# Minibinder substitutions against a Hyphomicrobium CBS domain-containing protein

Target, a CBS domain-containing protein from Hyphomicrobium: MIIGQILKSKARGVMTARPEDTIQEIALRLSSRKIGAIVIVGETGKVVGIISERDIIRLIAEHGAEALKMPASRGMTRNVVSCSETCTIDEIMDTMTRGRFRHLPVINDDALIGIVSIGDIVKHHTAEVELEVTAMRGYLATG

Starting binder: QSARDEAYAFFDRLRRNRRLSSREFRRDLRRLLRRIDEEFYDDEVFSLLLAFAVDFAANGGKLVIILHQ

Backbone model:
């Protein structure tokens, strides 16, 4: 199973924000869209960061009410690791585990086409493992 | 106890209108966030935690928006 198939199953467009958008605005977008992270794009449309629910919670824990007025650039991760739509679940699980990433933007030919979470990957990995076990049990029963 | 159980215990404490100072709230939030980072990928808990954190921070240490949902 590849990431492009997971993106189709989510059936959601890509939500982005600007580095100067406030943390309060970002939190509202995350909450209203029920998404865990937003990709931050610069003036040229290029990805400059990613900011998650966790990043916002961390800022509030560190700064209190002042966090809500801060720009997204204060809380975003700048060195964004991404994947392509042809990456496999196993490849992405390895990337997320090694880098301790909970979200990865999906980029194809320099175009942002989606975002995947570790929850998405675990959900589909669990289903894939269950199918393999079912097939293995069927094989053993005939062998 | 699981990090998920700790998160829901925190939510229950906040809902019972316990009057945590801003310092106590932030301390508890930091401790819970570190706990979740080590064990956890449940998007629902992060969404709830964000909602409580924003409501508390925006309303001077009181839950206003959440209680009127």
């Amino acid at each position: 199973m590849i990431i492009g198939q997971i993106l189709k199953s989510k059936a959601r467009g890509v939500m982005t924000a600007r580095p100067e958008d406030t943390i309060q605005e970002i939190a509202l977008r995350l909450s209203s869209r029920k998404i865990g992270a937003i990709v931050i794009v610069g003036e040229t449309g290029k990805v400059v960061g990613i900011i998650s629910e966790r990043d916002i919670i961390r800022l509030i824990a560190e700064h209190g009410a002042e966090a809500l007025k801060m720009p997204a650039s204060r809380g975003m991760t700048r060195n964004v690791v991404s994947c392509s739509e042809t990456c496999t679940i196993d490849e992405i699980m390895d990337t997320m585990t090694r880098g301790r990433f909970r979200h990865l933007p999906v980029i194809n030919d320099d175009a942002l086409i989606g975002i995947v979470s570790i929850g998405d990957i675990v959900k589909h990995h669990t289903a894939e493992v269950e199918l393999e076990v079912t097939a293995m049990r069927g094989y053993l029963a005939t062998g | 106890q699981s990090a998920r159980d700790e998160a829901y215990a925190f939510f229950d404490r906040l809902r019972r209108n316990r009057r945590l100072s801003s310092r106590e709230f932030r301390r508890d939030l930091r401790r819970l966030l570190r706990r979740i980072d080590e064990e956890f990928y449940d998007d629902e808990v992060f969404s709830l935690l964000l909602a409580f954190a924003v409501d508390f921070a925006a309303n001077g240490g009181k839950l206003v928006i959440i209680l009127h949902q």

All structures and binding outcomes here are computational predictions, and none came from an assay.

## Trial 1: D28E

In this binder, D28E was predicted to boost binding. Position 28, in the second helix, had no steady target contact with either acidic side chain. Elsewhere, binder F40 gained packing against target M96 and R100, and the backbone of binder D37 gained a hydrogen bond to R100, while binder R30 and D37 lost some packing. Any benefit was presumably indirect. The variant became the incumbent, the design to beat.

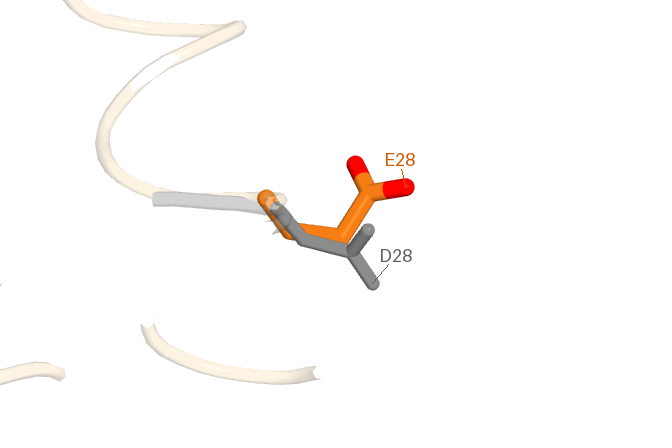
D28E, with no target residue near enough to draw; close-ups show old side chains in gray, new ones in orange and target residues in blue. Here and below, any dashes link polar atoms that lie close in one sampled model; the text follows the consensus of the predictions, so the two can differ.

## Trial 2: E39K, Y41M and L50W

The modelled grip of the E39K, Y41M and L50W variant loosened, and it was dropped. In the binder's loop, Y41 had hydrogen-bonded to target T97 and packed against I118 and V122; methionine, lacking the ring and hydroxyl, made no steady contact. Position 39 only grazed target R102 with either charge. In the third helix, W50 kept leucine's contacts and added target L30 and a hydrogen bond to S31. Binder F40, however, lost target M96, R100 and F101, so damage to the loop's contacts may have outweighed the gains.

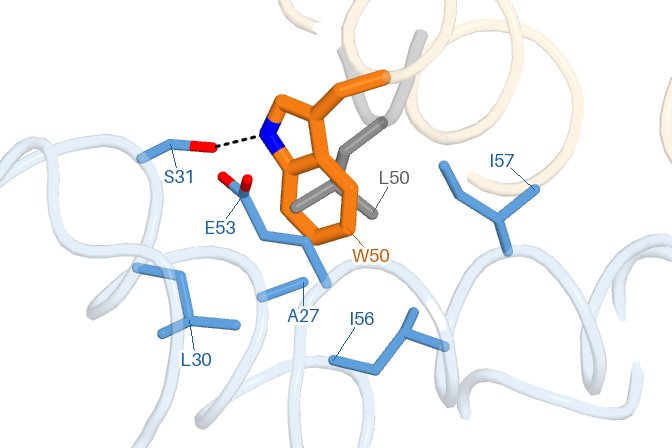
L50W with target A27, L30, S31, E53, I56 and I57.

## Trial 3: N17D

The short version for N17D: likely no change in binding. This first-helix position made no steady target contact before or after gaining a negative charge. A salt bridge between binder D37 and target R102 disappeared at no evident cost. The incumbent stayed.

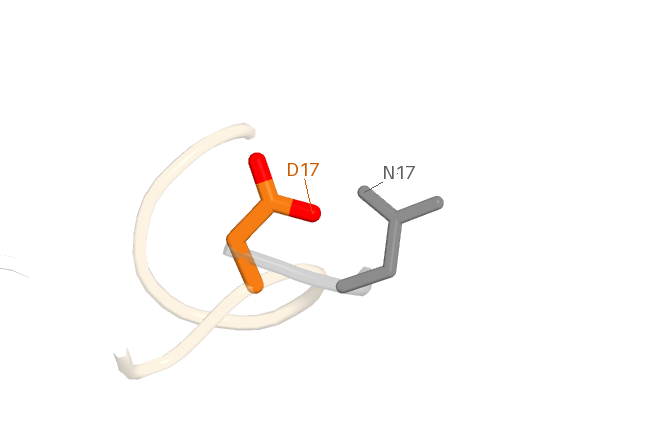
N17D, with no target residue close enough to draw.

## Trial 4: F40M, Y41H and S47A

With F40M, Y41H and S47A introduced, predicted binding weakened greatly. Binder F40 had nestled against target M96, R100, F101, R102 and I118, whereas methionine kept only the backbone hydrogen bond to R102. Binder H41 lost tyrosine's bond to target T97 and its firm packing, and A47 had no hydroxyl to bond with target E53. Binder D37 and D42 also lost polar contacts with the target's R100–R102 loop. Replacing both large aromatics probably hurt, though the blame could not be divided. The set was rejected.

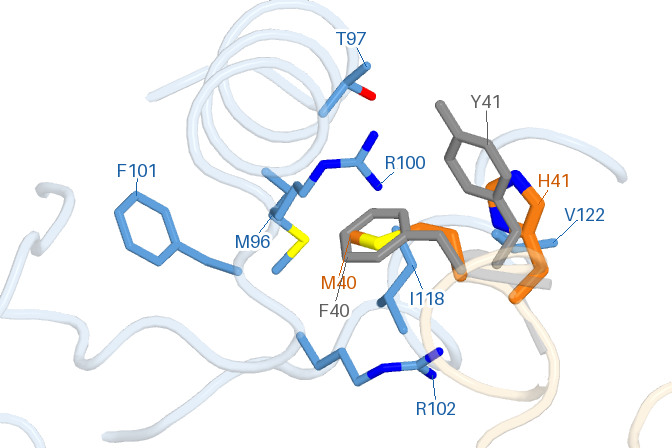
F40M and Y41H with target M96, T97, R100, F101, R102, I118 and V122.

## Trial 5: S22D, E44R and V45L

Once S22D, E44R and V45L were introduced, the computed interaction strengthened. Binder D22, in the second helix, merely brushed target G64, and positions 44 and 45, where the loop entered the third helix, still had no steady contact. Binder R26, D37 and F46 gained packing on target H63, R54 and I57 respectively, while binder D42 and L50 let go of target R102 and A27. The binder may have settled differently, but no single substitution could be credited. All three were carried forward.

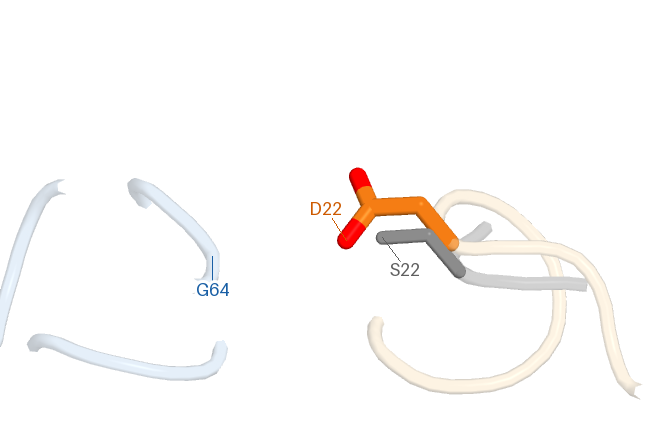
S22D beside target G64.

## Trial 6: A51I

A51I was expected to leave the complex about as strong as before. The larger third-helix side chain only skimmed target S31, which alanine had not contacted. Binder L50 and V54 gained packing on target A27 and L68, apparently too little to matter. It was not kept.

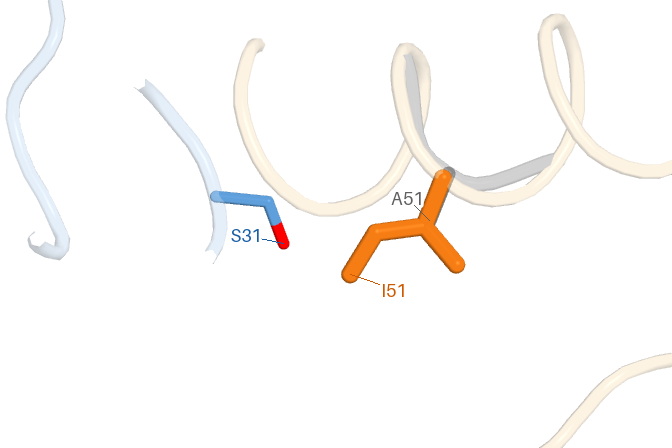
A51I beside target S31.

## Trial 7: E28D, S47T and L48S

Together, E28D, S47T and L48S did not appreciably alter predicted binding. Threonine at binder position 47 retained a hydroxyl and serine's hydrogen bond to target E53. Positions 28 and 48 had no steady target contact. Restoring D28 carried no visible penalty in this combination, a reason not to overread the first trial. The incumbent stood.

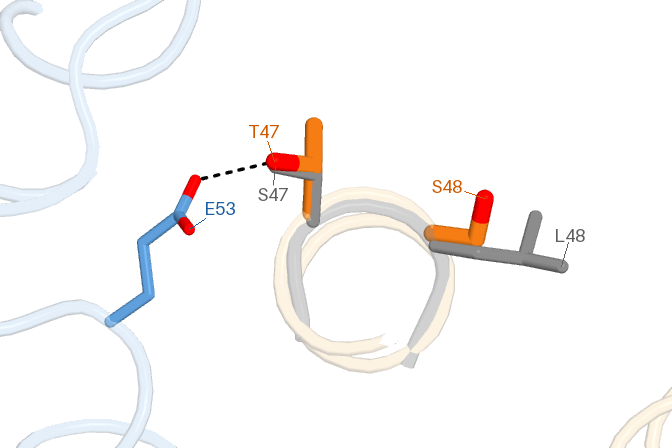
S47T and L48S with target E53.

## Trial 8: F46L, L49R and L50F

The predicted grip of the F46L, L49R and L50F variant loosened sharply. All three positions lay in the third helix. Binder F46 had spanned target E53, R54, I57 and R102, but leucine reached only R102. Binder L49 had packed on target I57, and the charged arginine made no steady contact. F50 added target A27 and L30, yet binder L29 also lost I57. Stripping nonpolar cover from that isoleucine plausibly contributed to the decline. None of the three was retained.

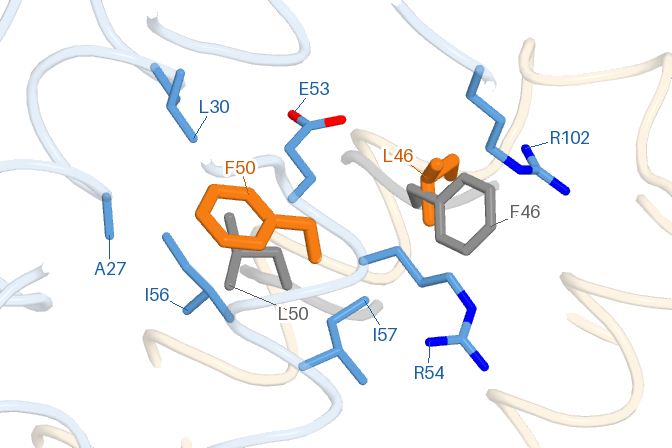
L50F and F46L with target A27, L30, E53, R54, I56, I57 and R102.

## Trial 9: D42N

For D42N, the short version was likely unchanged binding. The loop aspartate had no steady contact in the incumbent, and neutral asparagine only grazed target R102, suggesting that the charge mattered little. Binder D37 lost its packing on target R54. The incumbent remained.

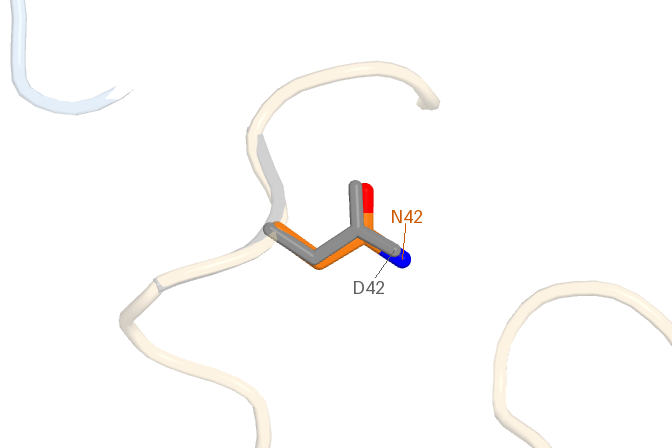
D42N, with no target residue near enough to show.

## Trial 10: F40M

When F40M was introduced alone, modelled binding weakened. Methionine kept the backbone hydrogen bond to target R102 and packed on M96, R100 and R102, but lost T97, F101 and I118. Binder D43 also lost its bond to target G119, and binder F46 its packing on target E53. A slim, flexible chain seemed to fill this site less well than a broad ring. Phenylalanine stayed.

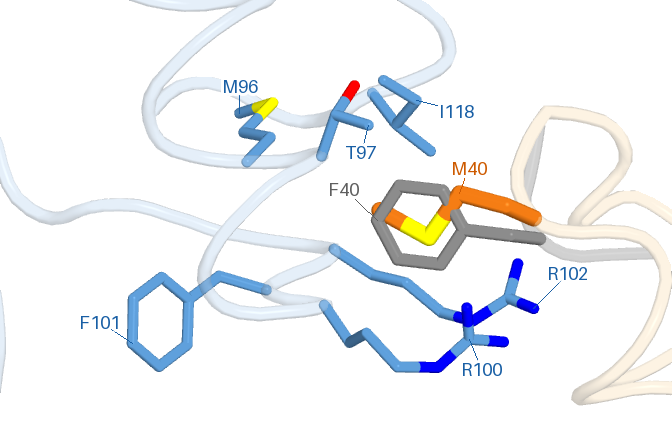
F40M with target M96, T97, R100, F101, R102 and I118.

## Trial 11: R30S

After R30S, the predicted interaction persisted essentially unaltered. The second-helix arginine had hydrogen-bonded to the backbone of target A61, which the short serine hardly reached, and binder F46 lost target I57. The bond appeared dispensable, but removing it brought no gain, so the incumbent held.

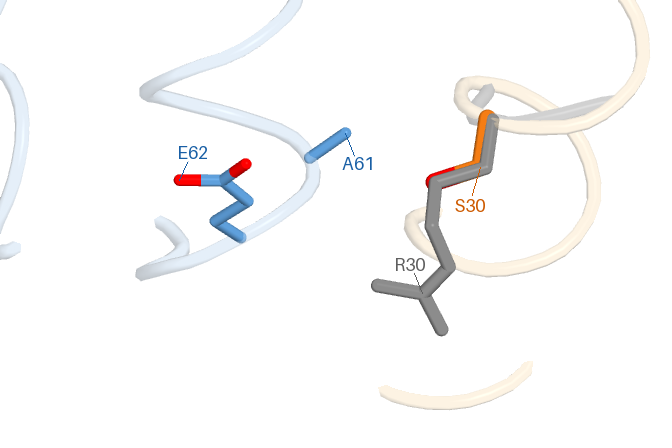
R30S with target A61 and E62.

## Trial 12: D5E

D5E was expected to leave the strength of the complex unchanged. It lengthened a first-helix side chain while preserving its charge, and neither form made steady contact with the target. It was not adopted.

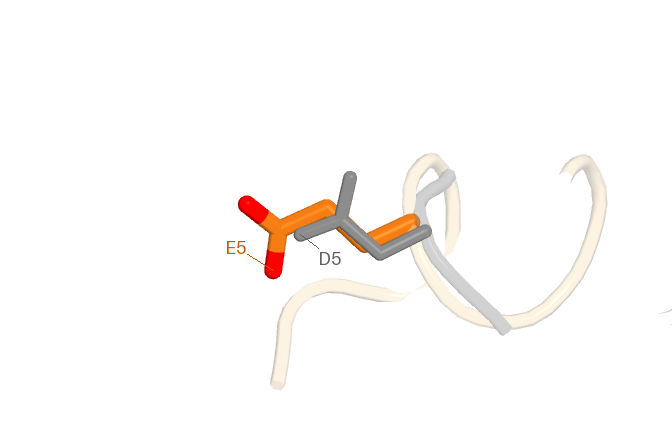
D5E, with no target residue within drawing range.

## Trial 13: R26V, Y41M and D43W

In this binder, R26V, Y41M and D43W greatly reduced predicted binding. From the second helix, R26 had hydrogen-bonded to the backbone of target A61 and E62 and packed on A61, H63 and G64, at a helix end where exposed carbonyls typically suit arginine. Valine kept only the A61 packing. Binder M41 held target I118 but lost T97 and V122. Binder W43 spread over target I118, G119 and V122 but gave up aspartate's bond to the G119 backbone. The extra nonpolar surface apparently could not offset these losses, and the set was discarded.

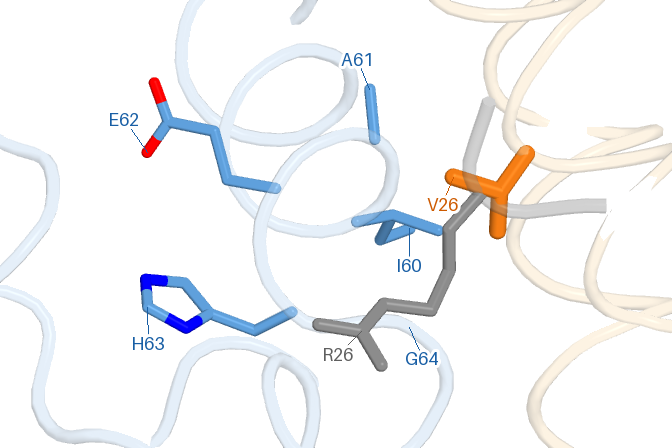
R26V with target I60, A61, E62, H63 and G64.

## Trial 14: A7L

The computed grip of the A7L variant tightened. Neither side chain at this first-helix position made steady target contact. Binder F25 and V54 gained packing on target I60 and L68, while binder F46 lost target I57. Leucine may have adjusted how the binder's helices fitted together, though the contacts did not establish that. The variant became the incumbent.

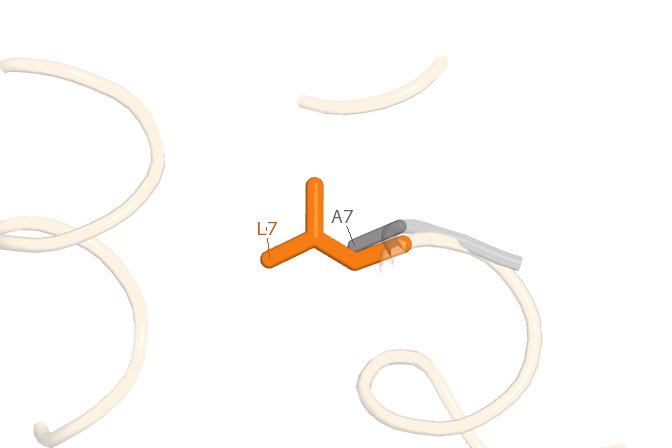
A7L, with no target residue close enough to appear.

## Trial 15: R30V, L33Y and D43N

The short version for R30V, L33Y and D43N: likely worse binding. Binder V30 lost the bond to target A61, as serine had without penalty. In the same helix, the bulkier Y33 met target R54, I57 and R58 just as leucine had, but binder L29 lost I57. Binder N43 left target I118 and G119 to hydrogen-bond with R102. Crowding at position 33 or the redirected loop residue could have been responsible. The incumbent was kept.

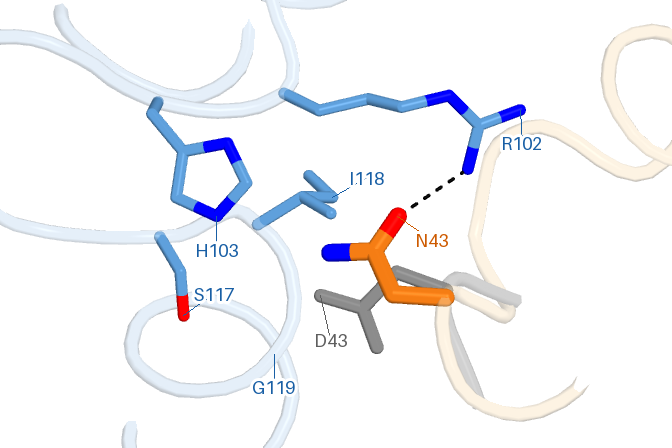
D43N with target R102, H103, S117, I118 and G119.

## Trial 16: F46I

With F46I in the binder, binding was predicted to weaken. Isoleucine kept target E53 and R54 and gained I57, but lost R102. The binder's loop suffered too, as D37, F40 and D43 lost contacts with target R100, T97 and I118 respectively. The ring may have braced that region better than a branched aliphatic chain, consistent with the earlier variant containing F46L. The substitution was rejected.

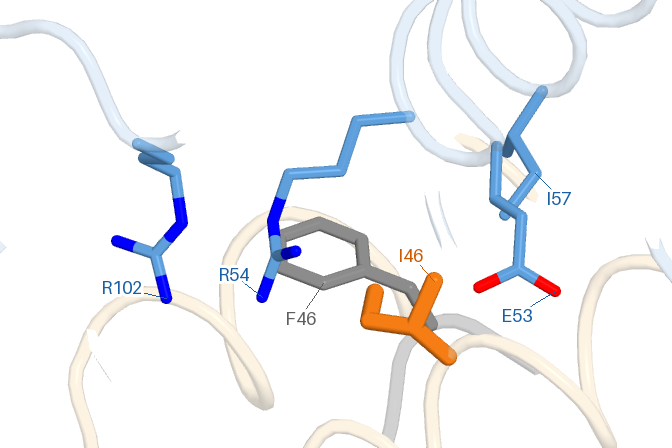
F46I with target E53, R54, I57 and R102.

## The final design

The best design came from trial 14 and carried A7L, S22D, D28E, E44R and V45L: QSARDELYAFFDRLRRNRRLSDREFRRELRRLLRRIDEEFYDDRLFSLLLAFAVDFAANGGKLVIILHQ

It was predicted to bind far better than the starting binder, with a confidently modelled interface, although none of the substituted residues made steady target contact.

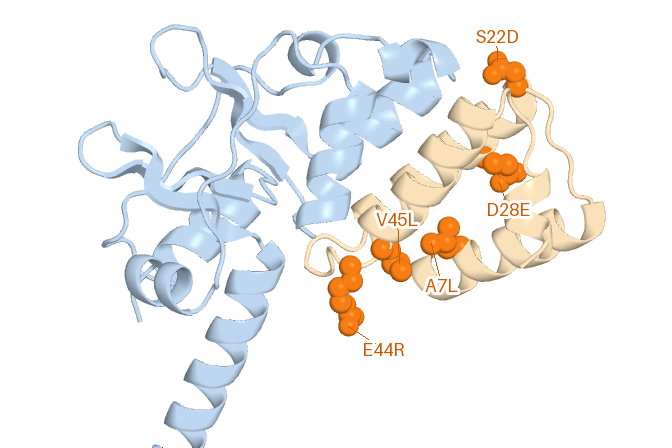
The final complex, with the target in pale blue, the binder in pale orange and side chains that differ from the start as orange spheres.

## What this target wants

The predictions favored aromatic rings at binder positions 40 and 46, each supported by a single-substitution trial. F40 filled the site around target M96, F101 and I118, and F46 lay against target E53, R54 and R102. Nonpolar binder residues F25, L29, L33, L49, L50, A53, V54 and A57 covered the target's helical face around I57, I60, A61 and L68.

Polar contacts came from binder R26 at the target's A61–E62 backbone, D37 in salt bridges with target R54 and R102, Y41 at target T97, and D43 at the target's G119 backbone. D37 was never varied, and the case for keeping the others rested on combined substitutions. Serine and threonine both appeared acceptable at binder position 47, and R30 seemed optional.

The predictions argued against replacing the rings at 40 and 46 and, less directly, against losing Y41, shortening R26 or placing a charge at 49. Larger aromatics at 33, 43 or 50 appeared only in losing combinations. The favored route was to preserve the main contacts and explore the positions around and behind them.